The target is the small ribosomal subunit protein bS20 of Parvibaculum lavamentivorans: MANTKSAKKAIRVIAKKTAVNKDRRSRMRTFVRKVEEALASGDKTAAQEALRAAQPEIMRAAQKGVIHKNTASRKVSRFTQRVKALS

The starting design is a 65-residue minibinder: MEREMKELLRQIEELIEFFREEGEERRVEILEEIREKVEEMLRTGDYSGAEELLDRYKDVNMLHV

Predicted starting complex, target first:
Amino acid sequence: MANTKSAKKAIRVIAKKTAVNKDRRSRMRTFVRKVEEALASGDKTAAQEALRAAQPEIMRAAQKGVIHKNTASRKVSRFTQRVKALS
Amino acid sequence: MEREMKELLRQIEELIEFFREEGEERRVEILEEIREKVEEMLRTGDYSGAEELLDRYKDVNMLHV
Repeated sequence: MANTKSAKKAIRVIAKKTAVNKDRRSRMRTFVRKVEEALASGDKTAAQEALRAAQPEIMRAAQKGVIHKNTASRKVSRFTQRVKALS
Repeated sequence: MEREMKELLRQIEELIEFFREEGEERRVEILEEIREKVEEMLRTGDYSGAEELLDRYKDVNMLHV
């Protein structure tokens, strides 16, 4: 009966929550970008420091539902391997 | 309803791009199915399935509502 009006409200609520999550996505990507930049520089110490800062942010994104926990774990694991491979 | 569904469609497209980059292909598949249904609703003007669609969207988006 009020399902069109109810659906409109639900869409607006969902759109707001999706927009909040967009900010969370952007925060995670800022930290990830810094790891990528440090890896590209070849500076192992800088990459270790960048990863140390990024890891809790990647895991926090998973806690907030931005990415799956498995995606977060894989991202950290692959970064760890790449940092280790630097001489 | 048209305005709201167009906004939802735009957000769905952004999420598809994000999850594709992150390698979350299962979420991409579900979002592509949802996008097709939103496009059909916009084309026909028939929004009778909107509530069920929104439940699916909340689940794939892992929103806390």

The site is rich in basic residues. Along the target's first helix, Ile11, Ile14, Ala15 and Thr18 meet the binder's first and third helices. Farther on, binder Phe18 sits among target Arg25, Met28, Arg29, Val66 and Ile67, while binder Glu24 reaches from a loop to target His68 and Thr71. All structures and effects on binding described here are a model's predictions, plausible but unmeasured. Each candidate is made from, and compared with, the best design so far, called the incumbent.

The first candidate combines L15R, Y57W and V65I, and it ranks far worse. In the incumbent, binder Leu15 grazes target Thr18 and Arg25, while binder Tyr57 and Val65 rest against target Ile14 and Lys17, respectively. The mutant cannot be placed reliably on the target. Repulsion between the new arginine and target Arg25 is a possible cause, though the other mutations may contribute.

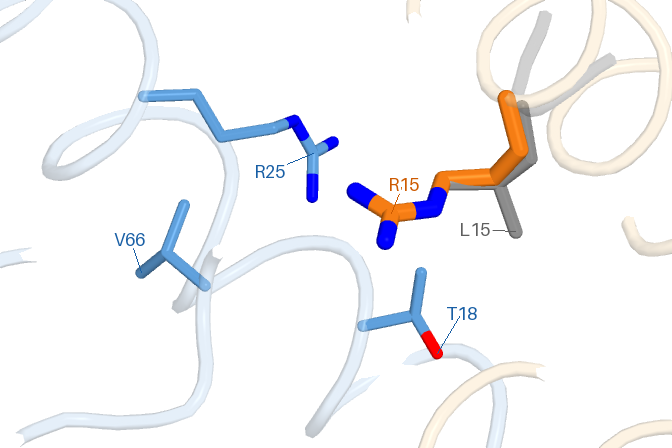
The L15R site with target Thr18, Arg25 and Val66, showing the old side chain in gray, the new one in orange and target residues in blue. The close-ups each come from a single predicted structure, whose polar contacts are dashed; some don't hold up in repeat predictions, and the text doesn't count them.

With Q11A, R27K and V65Q, the design ranks worse. Binder Gln11, in the first helix, covers target Ala15 and Thr18 and hydrogen-bonds to the backbone of the former, whereas alanine only brushes the threonine. Neither of the other new residues holds a contact, and binder Glu24 loses its bond to the target His68 backbone. The interface appears to thin in several places.

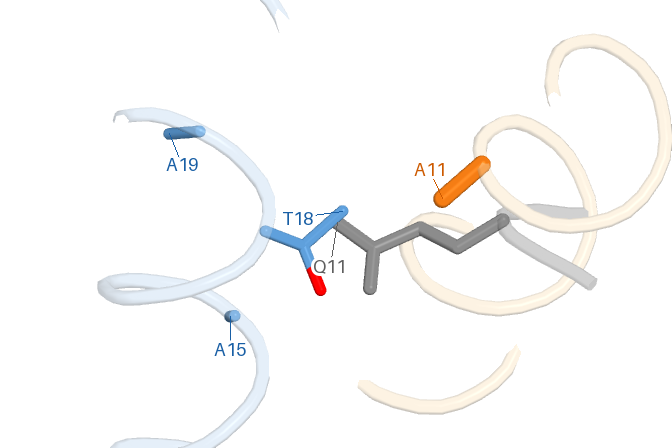
Q11A beside target Ala15, Thr18 and Ala19.

The pair F18V and E24A is predicted to be strongly deleterious. Valine replaces the ring lodged among target Met28, Val66 and Ile67, and alanine removes the carboxylate from a residue that hydrogen-bonds to target His68 and Thr71. No dependable complex emerges, and the costs of the two losses cannot be separated.

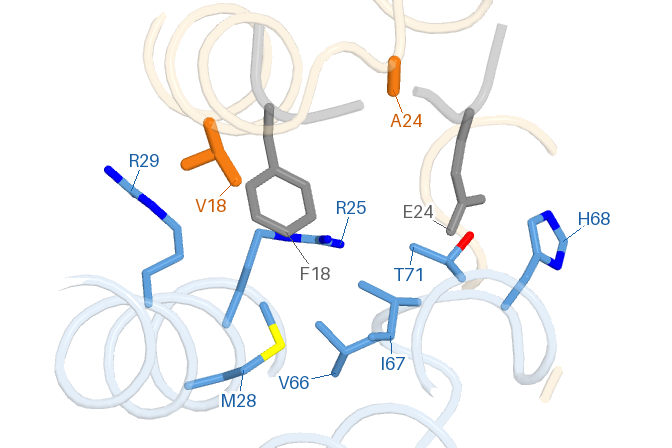
F18V and E24A with target Arg25, Met28, Arg29, Val66, Ile67, His68 and Thr71.

A candidate carrying E22D, E51D and L54E ranks far worse. Aspartate shortens both binder Glu22, which forms a salt bridge with target Lys75, and binder Glu51, which skims target Asn3 and Ser6. L54E puts a charge where the third helix meets target Ile11 and Ile14. Burying a carboxylate there would probably be costly, but the mutant's placement is too uncertain to confirm this.

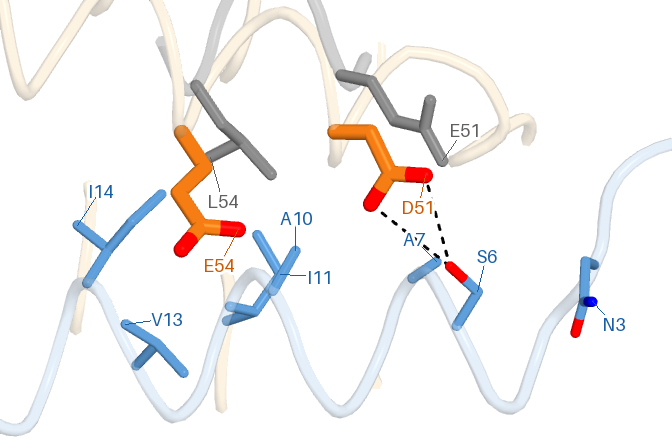
L54E and E51D facing target residues that include Asn3, Ser6, Ile11 and Ile14.

L15I, R27L and E51D are together predicted to be deleterious. Binder Ile15 keeps a faint contact with target Thr18 but none with Arg25. Binder Leu27 gives up the arginine's light hold on the target's Gly65–His68 loop, and binder Asp51 remains marginal. The clearer losses lie elsewhere, including the salt bridge from binder Glu4 to target Arg12, so the effect may be indirect.

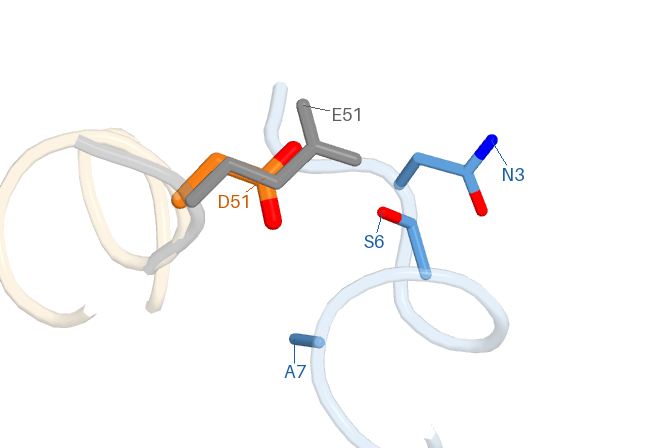
E51D near target Asn3, Ser6 and Ala7.

Introducing E4S, R27N and A50W gives a design that ranks worse. Binder Ser4 still meets target Ile11, but lacks the glutamate's contact with target Lys8 and its salt bridge to Arg12. Binder Asn27 finds no lasting partner. The tryptophan spreads over target Ser6 and Ala7, where alanine hardly reaches, yet this added surface does not rescue the combination.

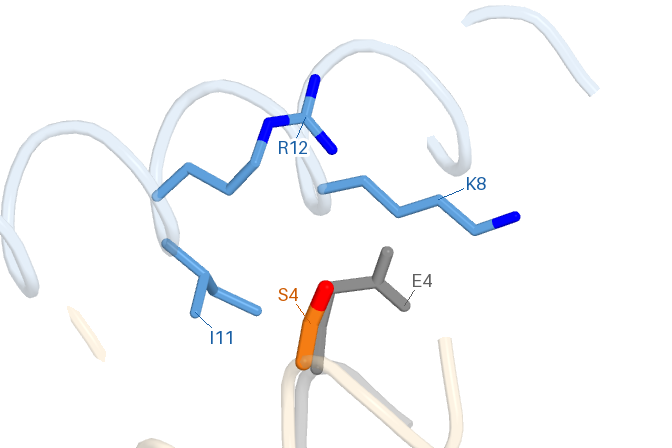
E4S with target Lys8, Ile11 and Arg12.

E4A with Q11M is predicted to be neutral, and the starting design remains the incumbent. The salt bridge to target Arg12 disappears again, which suggests that it is dispensable or can be compensated. Binder Met11 lies against target Ala15 and Thr18 without the glutamine's hydrogen bond, so nonpolar contact may serve adequately on this patch.

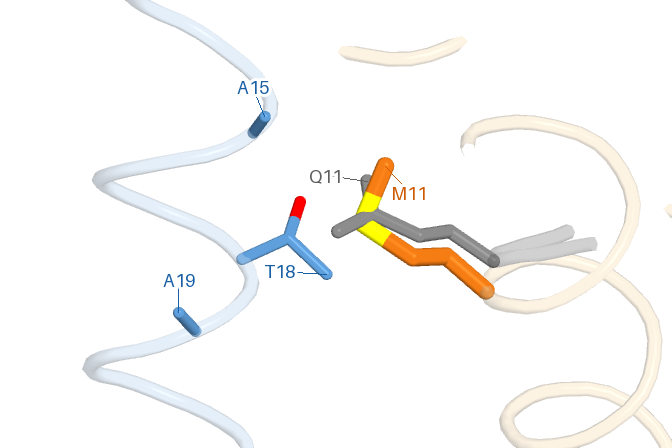
Q11M alongside target Ala15, Thr18 and Ala19.

The combination of F19V, R27Y and M62S ranks far worse. In the incumbent, all three binder positions face the target's Gly65–His68 loop: Phe19 and Arg27 touch it lightly, and Met62 leans on its glycine and histidine. The mutant has no trustworthy binding mode. Shrinking two nonpolar side chains may withdraw support from this region, although the tyrosine could also be responsible.

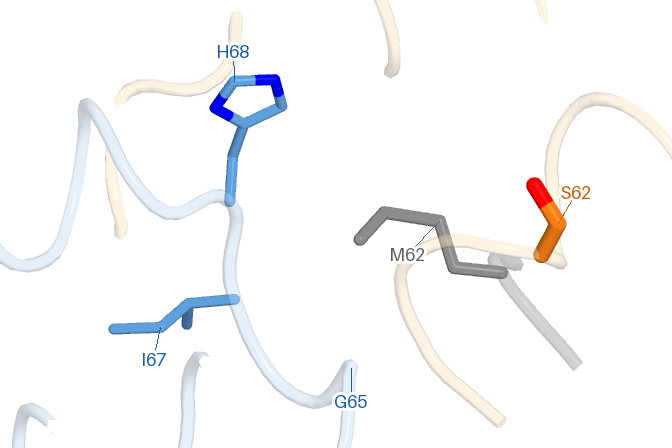
M62S near target Gly65, Ile67 and His68.

The candidate with E7L and R10S ranks better and becomes the incumbent. Neither original residue, both in the first helix, engages the target consistently. Binder Leu7 now settles against target Ala15, whose methyl group suits a nonpolar neighbor, while binder Ser10 stays out of contact. The leucine offers the visible explanation, but removing an arginine from the partner of a basic protein could also matter.

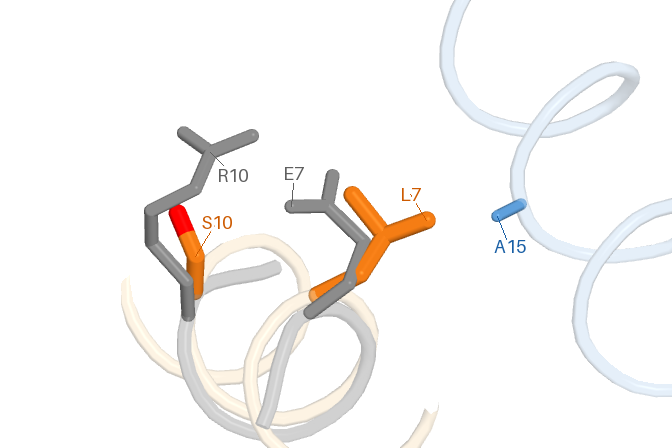
E7L and R10S with target Ala15.

Combining M1W and L54M is predicted to be strongly deleterious. The N-terminal tryptophan presses against target Thr4, Ala7, Lys8 and Ile11, which the incumbent's methionine only skims. Binder Met54 keeps the leucine's contacts with target Ile11 and Ile14 and adds Ala10. The contacts look richer and do not explain the result.

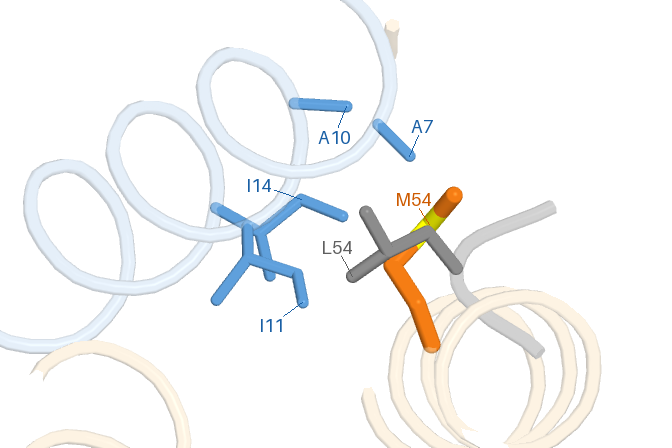
L54M among target Ala7, Ala10, Ile11 and Ile14.

Q11V, N61I and V65Q are jointly predicted to be beneficial, and all three pass into the incumbent. Binder Val11 covers target Ala15 and Thr18 without a hydrogen bond, much as methionine does. The two mutations in the binder's tail give up only faint contacts with target Thr18 and Lys17. Meanwhile, binder Glu14 switches its salt bridge from target Lys22 to Arg25, and binder Leu54 trades target Ile14 for Ala7. The gain may come from this resettling as much as from any one side chain.

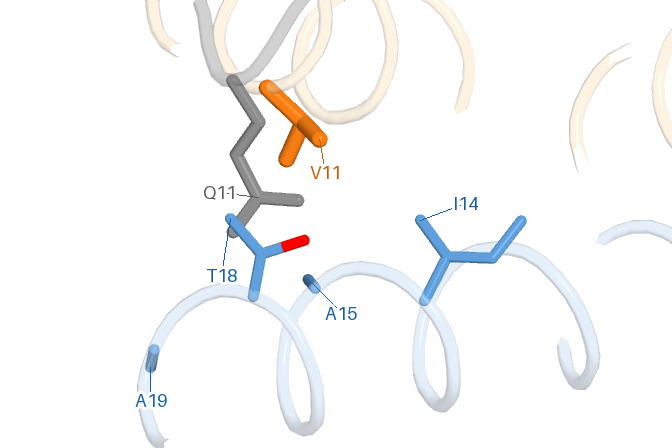
Q11V with target Ile14, Ala15, Thr18 and Ala19.

With E24N, Y47W and S48T, all in binder loops, the design ranks far worse. Asparagine keeps none of the glutamate's hydrogen bonds or packing with target His68 and Thr71, and nearby binder Glu22 loses a salt bridge to target Arg29. The other two positions have little or no contact in either form. Losing length and negative charge at position 24 is therefore the likeliest cause.

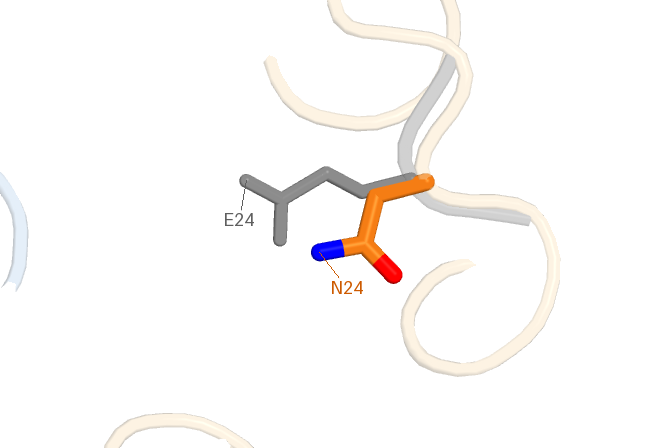
E24N, with the old binder superimposed on the new pose.

E14Y paired with E24G ranks worse. The tyrosine exchanges a salt bridge to target Arg25 for packing against Thr18, Lys22 and Arg25, while glycine abandons target His68 and Thr71. Binder Phe18 also slips from target Met28 and Arg29. The result again suggests a role for binder Glu24, although its replacement never comes alone.

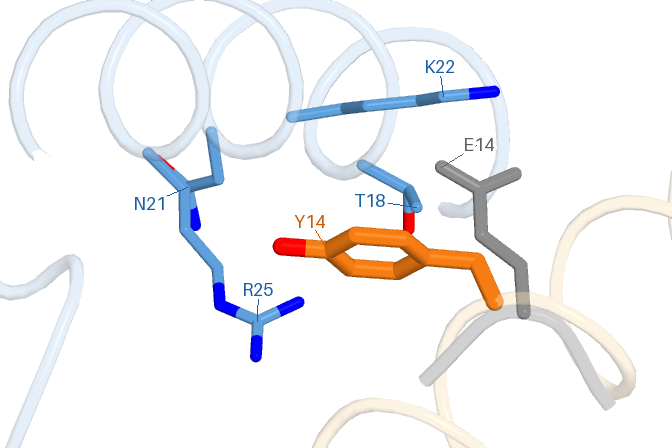
E14Y beside target Thr18, Asn21, Lys22 and Arg25.

The set M1D, F18D and A50T is predicted to be strongly deleterious. It alters the binder's N-terminal contact with target Thr4 and Lys8, its aromatic contact with the pocket around Met28 and Ile67, and a slight touch on Ala7. No credible complex results. Although target arginines flank that pocket, a small carboxylate probably cannot stand in for a ring against its nonpolar surfaces.

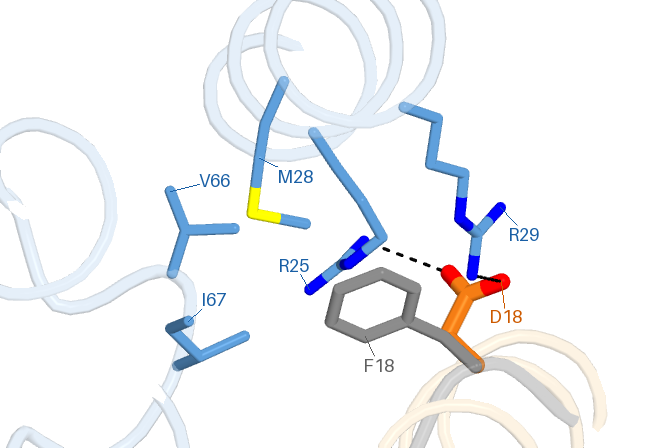
F18D with target Arg25, Met28, Arg29, Val66 and Ile67.

A candidate bearing M1H, F18Y and Q65S ranks far worse, and its position on the target is uncertain. Binder Gln65 has no stable contact to lose, while histidine replaces the methionine lying on target Thr4 and Lys8. Tyrosine adds only a hydroxyl to binder Phe18, but the pocket may lack room or a partner for it. With the valine and aspartate variants, this suggests a preference for a large, wholly nonpolar side chain.

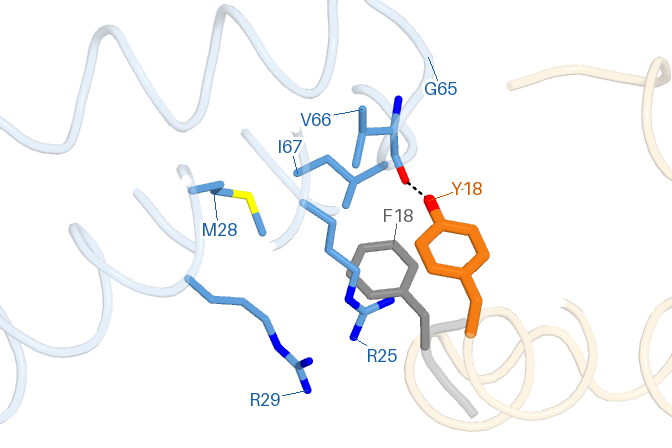
F18Y with target Arg25, Met28, Arg29, Gly65, Val66 and Ile67.

R27E, M62P and L63Y produce a design that ranks far better and takes over as incumbent. In the second helix, an arginine that merely grazes target Gly65 and Val66 gives way to a glutamate that hydrogen-bonds to target Thr71 and forms a salt bridge with Arg74. The two tail positions, previously almost detached, now engage: binder Pro62 rests on target His68, and binder Tyr63 covers target Ala10 and Ile14. The binder also shifts, bringing its Leu15 against target Arg25, its Phe19 against target Ile67 and its Glu21 into a salt bridge with target Arg33. Charge complementarity and new packing both plausibly contribute, in unknown shares.

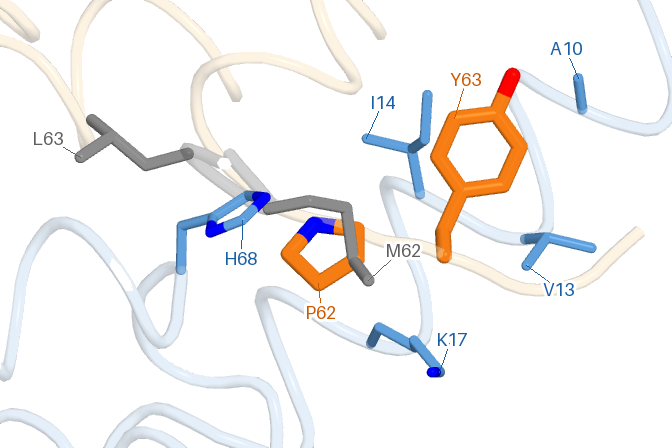
L63Y and M62P with target Ala10, Val13, Ile14, Lys17 and His68, the old binder superimposed on the new pose.

L15N, E27R and H64N are predicted to be deleterious as a group. Binder Asn15 hydrogen-bonds to target Arg25 in place of the leucine's packing on Thr18 and Arg25, and binder Asn64 drops a weak contact with target Val13. Restoring arginine at binder position 27 removes the bonds to target Thr71 and Arg74. This supports the value of an acid there without isolating it.

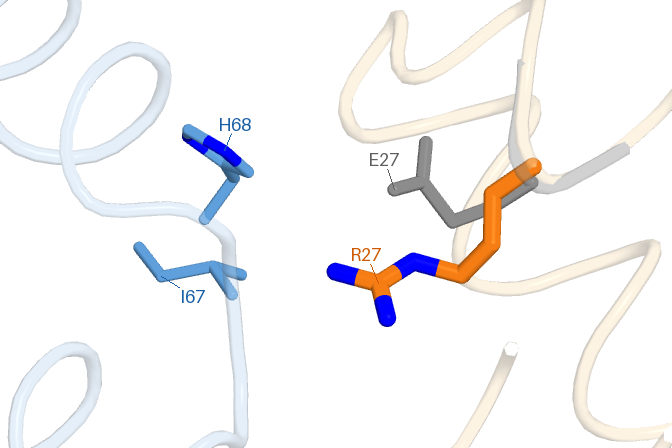
E27R near target Ile67 and His68, the old binder superimposed on the new pose.

With E14P, E27F and A50D, the candidate ranks far worse. Proline removes the salt bridge to target Arg25 and probably distorts the binder's first helix. Binder Phe27 lies against target His68 but cannot reproduce the glutamate's bonds to Thr71 and Arg74, while binder position 50 stays at the fringe, near target Ala7. The binder moves, and its Phe19 and Glu21 lose hold of target Ile67 and Arg33, respectively.

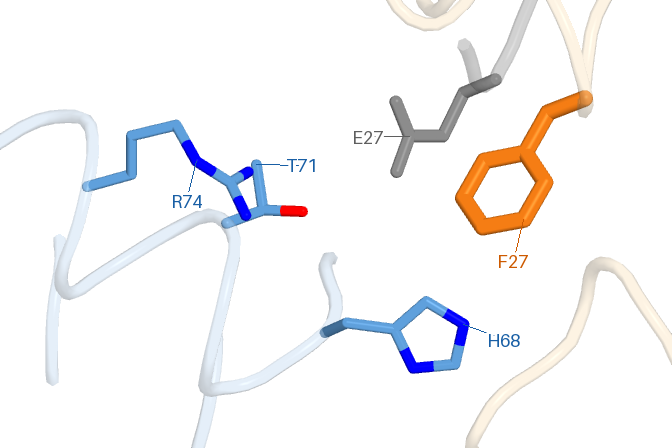
E27F with target His68, Thr71 and Arg74.

The best design overall carries E7L, R10S, Q11V, R27E, N61I, M62P, L63Y and V65Q, and it ranks far better than the start, with a confidently predicted interface. Its sequence is: MEREMKLLLSVIEELIEFFREEGEEREVEILEEIREKVEEMLRTGDYSGAEELLDRYKDVIPYHQ

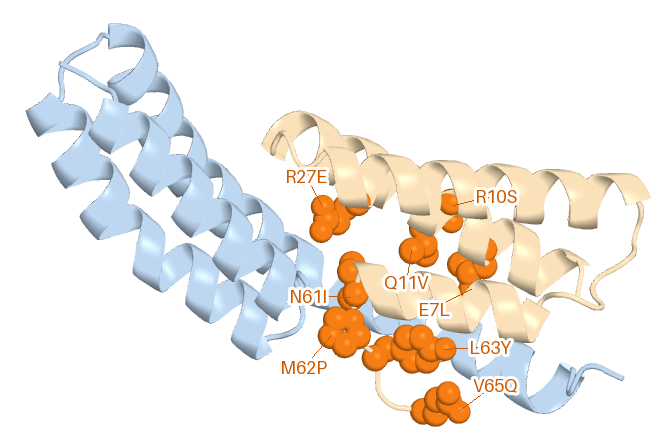
The final complex, with the target in pale blue, the binder in pale orange and the side chains that differ from the start as orange spheres.

The predictions favor a binder that offers nonpolar surface to the target's first helix and acids to the basic residues beyond it. Binder Leu7 and Val11 cover target Ala15, binder Met5, Leu8 and Leu54 gather around target Ile11, and binder Tyr57 and Tyr63 meet target Ile14. Binder Phe18 fills the pocket by target Met28 and Ile67, flanked by binder Leu15 and Phe19, while binder Pro62 rests on target His68. Glutamates at binder positions 14, 21, 22, 24 and 27 pair with a target surface formed by Arg25, Arg29, Arg33, Arg74, Lys75 and Arg78. The salt bridge from binder Glu4 appears less important.

Because the mutations come in groups, each preference is an inference. With that caution, the predictions argue against smaller or more polar residues at binder position 18, loss of the acids at 24 and 27, charge at the nonpolar positions 15 and 54, and proline within the first helix. Candidates with tryptophan at position 1 or 50 gain contacts yet rank worse, so added bulk alone is a poor guide.